User: The target is a YdhG-like domain-containing protein from Bacillota, possibly just one domain of it, and the binder is an 84-residue minibinder.

Target sequence: MMKTEFKSVDQYIENCPPEQQAVLREVRKIIHDTIPEAQEKISYDMPTFELFGGNVIHFAANKAHLGIYPGAAAIVAFAEKLSVYKTTKGAIQIPYTEPLPKQLIEEITEFCAHEREEKYKNKKR

Starting binder sequence: SEVARRILKYLRAFLEHEEDREFILAFIDDVIANNPEEIGQEEAERIYRILKSLAERYRGNRTLSEMLQEAIEEVEKVFELLAQ

Where is the site?

Expert: It spans target strands carrying M46, H58 and Y69, and loops carrying Y44, G71, K89 and G90. The binder lays its second helix across this surface. All structures and binding effects here are inferred by computation rather than observed.

User: Estimate whether F to Y at position 23, with A to I at position 26, improves, impairs or maintains binding.

Expert: It likely improves binding greatly, and both substitutions carry forward. In the second helix, binder Y23 keeps the old ring's contact with target H58 and P70, trading N55 and Y69 for G71. Binder I26 rests on target G90, as alanine does. The pose also shifts: binder K9 and Y10 engage target D45 and Y44, while binder E19 loses salt bridges. Neither substitution can be credited alone.

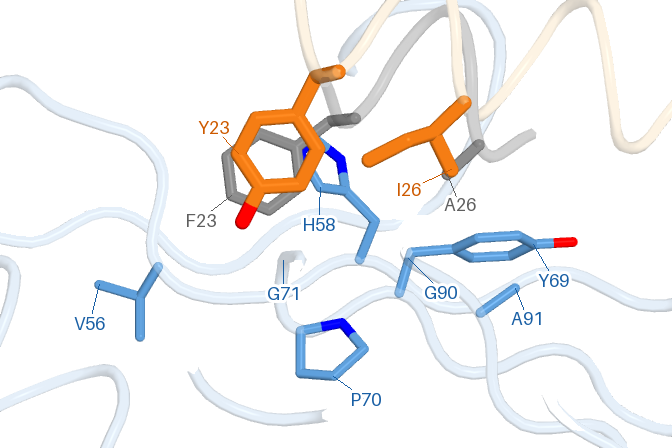
F to Y at position 23 and A to I at position 26 near target H58, P70 and G90, with old side chains gray, new ones orange and target residues blue. The close-ups each come from a single predicted structure, whose polar contacts are dashed; the description keeps to bonds found in a majority of the models.

User: True or false: with I to L at position 24 and D to N at position 30, the binder holds less tightly than the best design so far.

Expert: True, it is predicted to bind less tightly, so both are dropped. Binder position 24 touches target Y44 either way. Binder N30 keeps the hydrogen bond to target Y69 and adds one to N62, but binder F27 loses contact with that tyrosine. Lost ring packing may outweigh the new bonding.

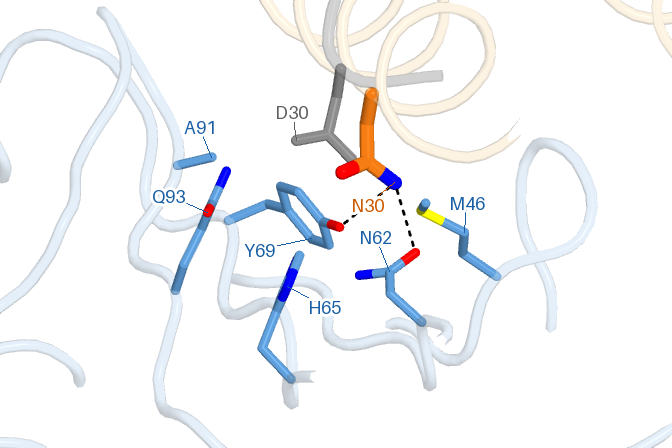
D to N at position 30, with target N62, H65 and Y69.

User: Does H to W at position 17, with I to L at position 26, leave binding intact?

Expert: No, predicted binding is severely impaired, and neither stays. Beforehand, binder loop residue H17 grazes target Y44 and binder I26 lies against target G90. The variant cannot be placed reliably on the target, so contacts offer no explanation.

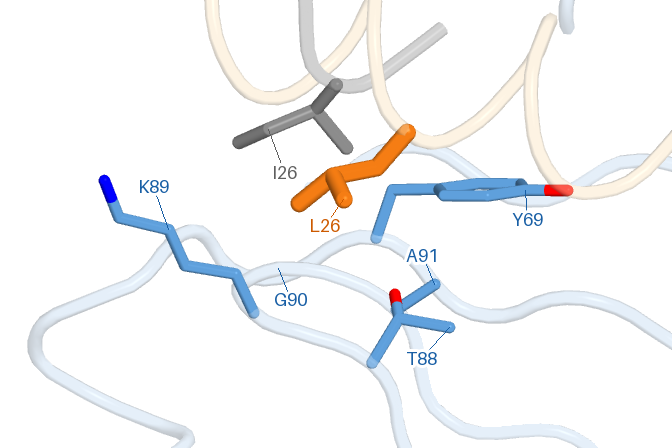
I to L at position 26, with target Y69, G90 and A91.

User: Does E to I at position 2, with F to Y at position 27, give better affinity?

Expert: No, predicted affinity is much poorer, so both are discarded. Binder position 2, in the first helix, only brushes the target's N-terminus either way. Binder Y27 keeps target Y44 and M46, but hydrogen-bonds to H58 instead of lying against it and Y69. That rearrangement may be costly here, though the hydroxyl is not tested alone.

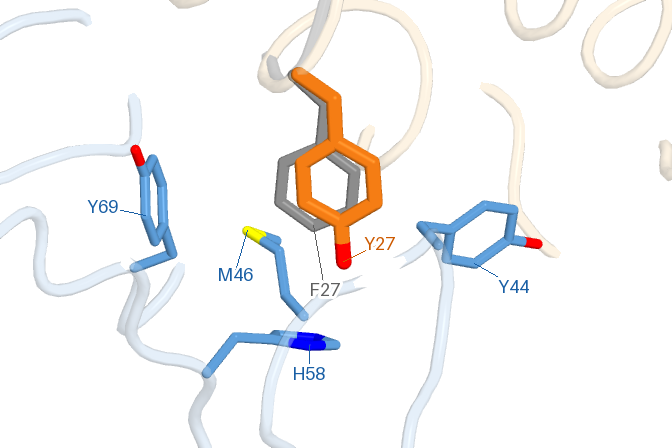
F to Y at position 27, among target Y44, M46, H58 and Y69.

User: Is Y to L at position 10, with D to R at position 29, bad news for binding?

Expert: No, predicted binding rises, and this becomes the best design so far. Binder L10 retains nonpolar contact with target Y44. It cannot make tyrosine's hydrogen bond to that residue's backbone, but binder R6 now supplies one. Binder D29 has no steady partner, whereas the longer arginine reaches target T88. Either substitution could be responsible.

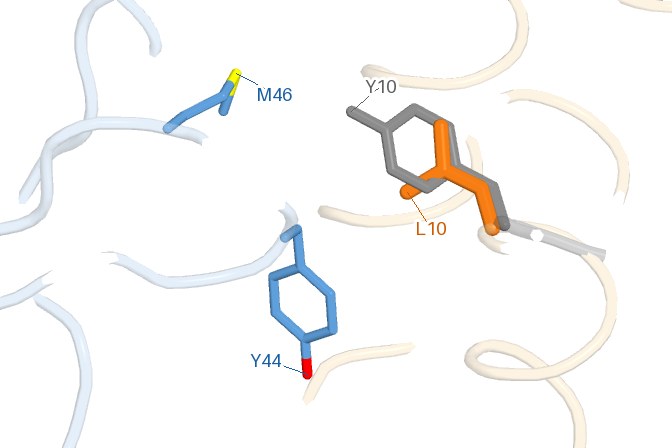
Y to L at position 10, beside target Y44 and M46.

User: Is the variant with R to S at position 6 and E to D at position 38 a stronger binder?

Expert: No, it is predicted to be weaker and is set aside. Binder R6 lies on target M2 and bonds to the Y44 backbone, while serine scarcely reaches M2. Binder loop residue D38 preserves glutamate's salt bridge to target K63, but binder N34 slips off target N62. A small polar side chain may suit the methionine poorly.

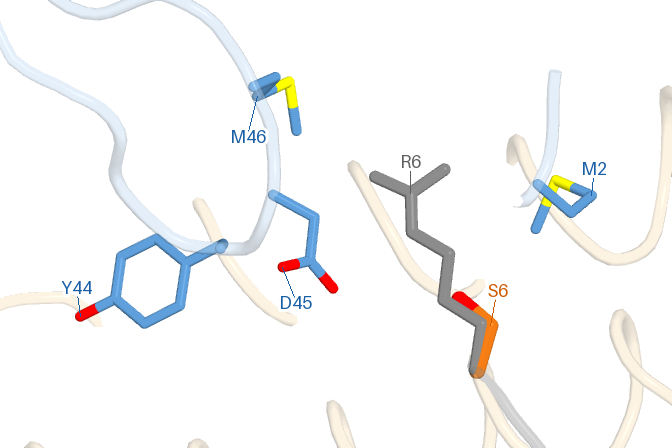
R to S at position 6, with target M2, Y44 and D45.

User: What would you estimate for E to K at position 2, with R to N at position 6?

Expert: It likely impairs binding, so neither is kept. Binder K2 loses glutamate's faint contact with the target's N-terminus. Binder N6 gives up target M2 and Y44, only skimming D45. As with serine, losing contact with the nonpolar methionine is a plausible cost.

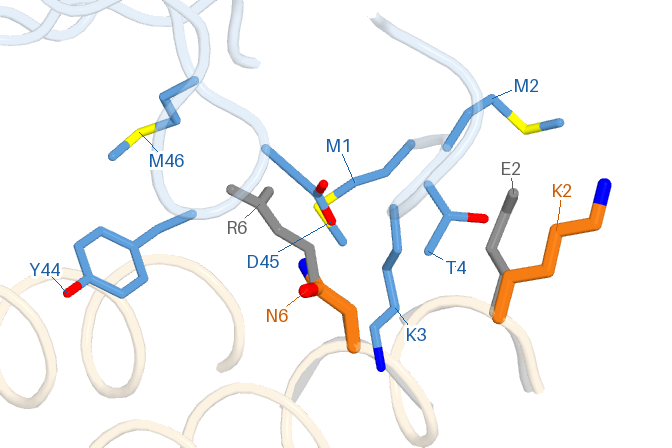
R to N at position 6 and E to K at position 2, near target M2, K3, T4 and D45.

User: True or false: I to Y at position 26, with E to F at position 66, loosens binding.

Expert: True, predicted binding is far looser, and both are dropped. Binder Y26 keeps target G90 but loses isoleucine's contact with Y69. In the fourth helix, binder F66 settles on target K89, which glutamate only grazes, while binder E70 loses its packing and salt bridge there. Either bulky ring might disturb the fit along this target loop.

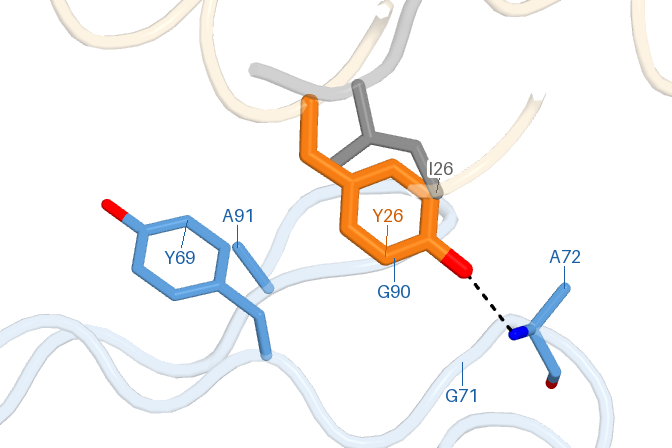
I to Y at position 26, with target Y69, G90 and A91.

User: Does binding survive R to A at position 6, with I to A at position 26?

Expert: Yes, and it is predicted to improve greatly, making this the best design so far. Binder A6 still touches target M2, though the bond to Y44 is gone, so that bond appears dispensable. Binder A26 covers target Y69 and G90 with just a methyl group. Binder H17 gains contact with target Y44, and binder D20 and E22 gain hydrogen bonds to target N55 and A72. Some contacts go, including binder F27's with target Y44 and H58. Smaller side chains may let the helices seat better, but their separate contributions are unknown.

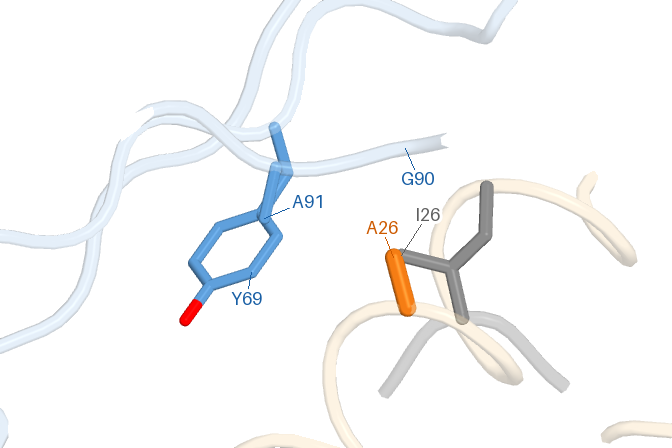
I to A at position 26, against target Y69, G90 and A91.

User: Does H to E at position 17, with F to Y at position 27, raise affinity?

Expert: No, predicted affinity is about equal, and the design stays as it is. Binder E17 still touches target Y44. Binder Y27 matches phenylalanine's contacts with target M2, M46, A60 and Y69. The earlier loss with this tyrosine may therefore reflect its different surroundings or the accompanying substitution.

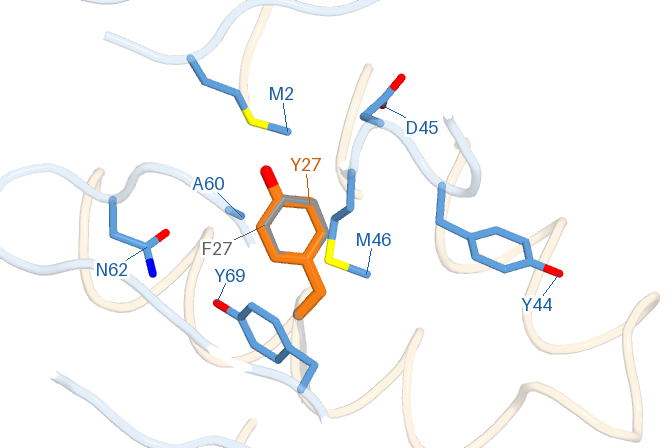
F to Y at position 27, among target M2, M46, A60 and Y69.

User: Is E to D at position 19, with F to H at position 27, bad news?

Expert: No, the prediction is neutral, and neither is adopted. Binder loop position 19 moves its salt bridge from target R116 to K119. Binder H27 keeps target M46 and loses M2, A60 and Y69, but hydrogen-bonds to the Y44 backbone. That bond may compensate for the smaller ring's reduced packing.

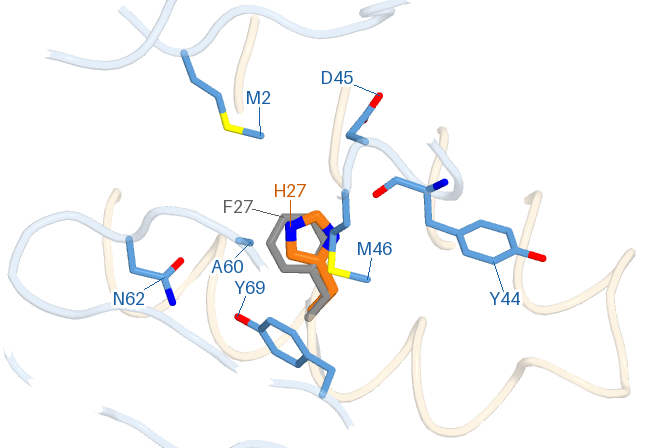
F to H at position 27, with target Y44, M46 and Y69.

User: Do F to L at position 27 and D to M at position 30 make a stronger binder?

Expert: No, the predicted binder is far weaker, so both are discarded. Binder L27 keeps target M46 and picks up Y44, but leaves M2, A60 and Y69. Binder M30 lies against target A60, N62 and Y69, yet cannot replace aspartate's hydrogen bonds to Y69 and Q93. Losing the ring, those bonds or both could explain the drop.

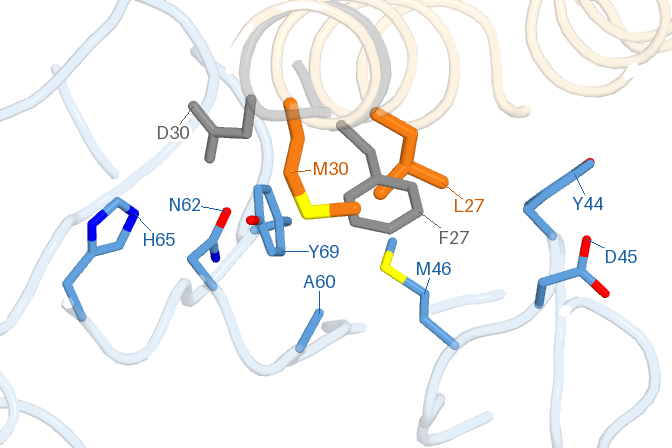
D to M at position 30 and F to L at position 27, with target M46, A60, N62 and Y69.

User: Estimate the effect of E to D at position 2, with Y to F at position 23.

Expert: It likely maintains binding, and the best design so far stands. Binder position 2 trades a faint touch on target T4 for contact with M1. Binder F23 loses hydrogen bonds to the backbone of target N55 and V56, but keeps all the ring's packing, including H58, Y69 and P70. The ring appears to matter more than its hydroxyl.

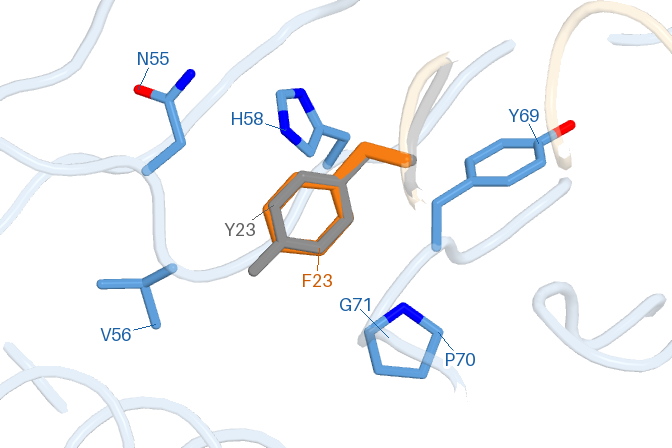
Y to F at position 23, among target N55, V56, H58, Y69 and P70.

User: True or false: I to T at position 24, with E to P at position 70, weakens binding.

Expert: True, binding is predicted to weaken, and neither carries forward. Binder T24 still meets target Y44, with less nonpolar surface to offer. Binder E70 lies along target T88 and K89 and bonds to the K89 backbone, whereas proline has no steady contact. Proline may also distort the fourth helix.

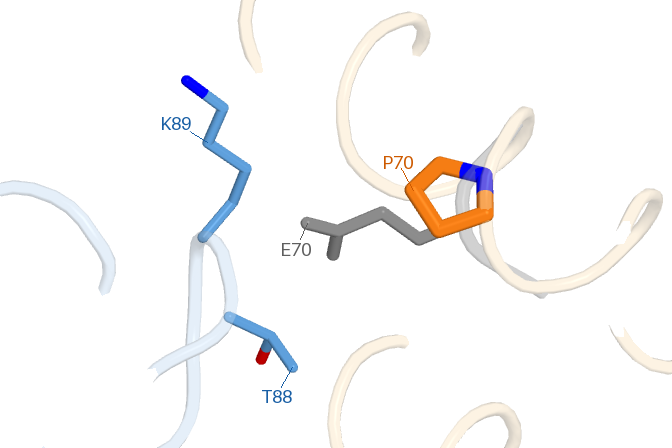
E to P at position 70, beside target T88 and K89.

User: Does A to T at position 26, with E to Q at position 37, leave binding intact?

Expert: No, predicted binding is impaired, so both are dropped. Binder T26 adds target A91 to alanine's contacts, but binder Y23 comes away from target Y69 and P70, perhaps displaced by the extra bulk. In the loop, uncharged binder Q37 loses glutamate's salt bridge to target K63, another possible cost.

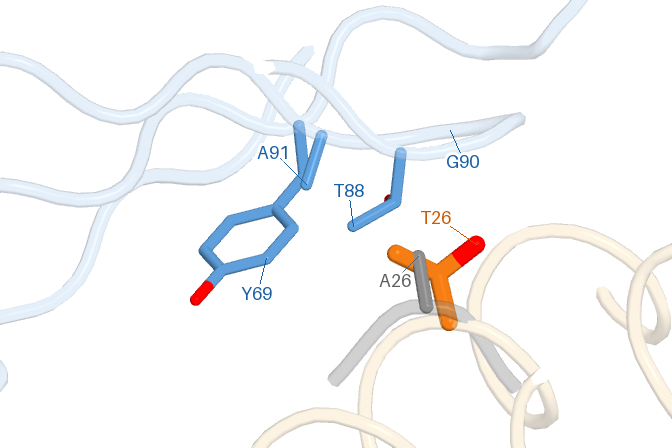
A to T at position 26, with target Y69, G90 and A91.

User: Does H to L at position 17, with F to M at position 27, give better affinity?

Expert: No, predicted affinity is poorer, and neither is kept. Binder L17 stays on target Y44. Binder M27 keeps target M46 and Y69, exchanging M2 and A60 for Y44 and H58. A flexible chain may fill this space less well than a flat ring.

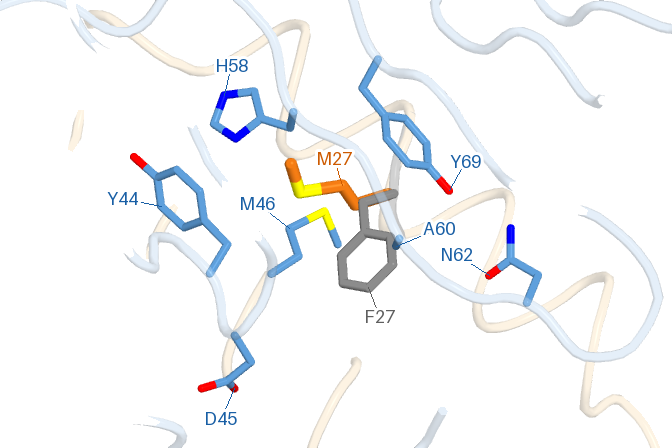
F to M at position 27, among target Y44, M46, H58 and Y69.

User: Which design comes out best overall?

Expert: The one from step nine, with a confidently modelled interface and far better predicted binding than the start. It carries R to A at position 6, Y to L at position 10, F to Y at position 23 and D to R at position 29, with position 26 back to alanine.

Final sequence: SEVARAILKLLRAFLEHEEDREYILAFIRDVIANNPEEIGQEEAERIYRILKSLAERYRGNRTLSEMLQEAIEEVEKVFELLAQ

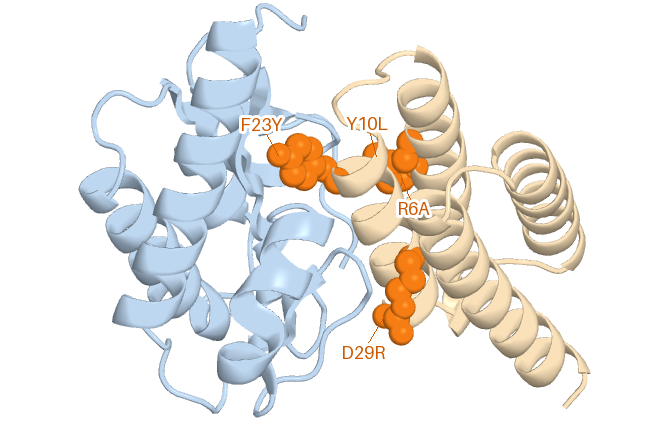
The final complex, with the target pale blue, the binder pale orange and side chains that differ from the start as orange spheres.

User: What does this target want from a binder?

Expert: The predictions favor a second helix with rings at binder positions 23 and 27, over target H58, Y69 and M46. Tyrosine or phenylalanine suits 23. Phenylalanine suits 27, where tyrosine and histidine are tolerated in the final setting. Between them, they favor alanine at binder position 26, against target G90.

Around that core, they favor binder A6 on target M2, L10 and I24 on target Y44, and R29 reaching target T88. Acidic side chains supply polar contacts: binder D30 to target Y69 and Q93, binder E37 to target K63, and binder E66 and E70 to target K89.

They disfavor serine or asparagine at binder position 6, bulk at 26, leucine or methionine at 27, loss of the acid at 30 and proline at 70. Because every step pairs substitutions, each preference remains an inference.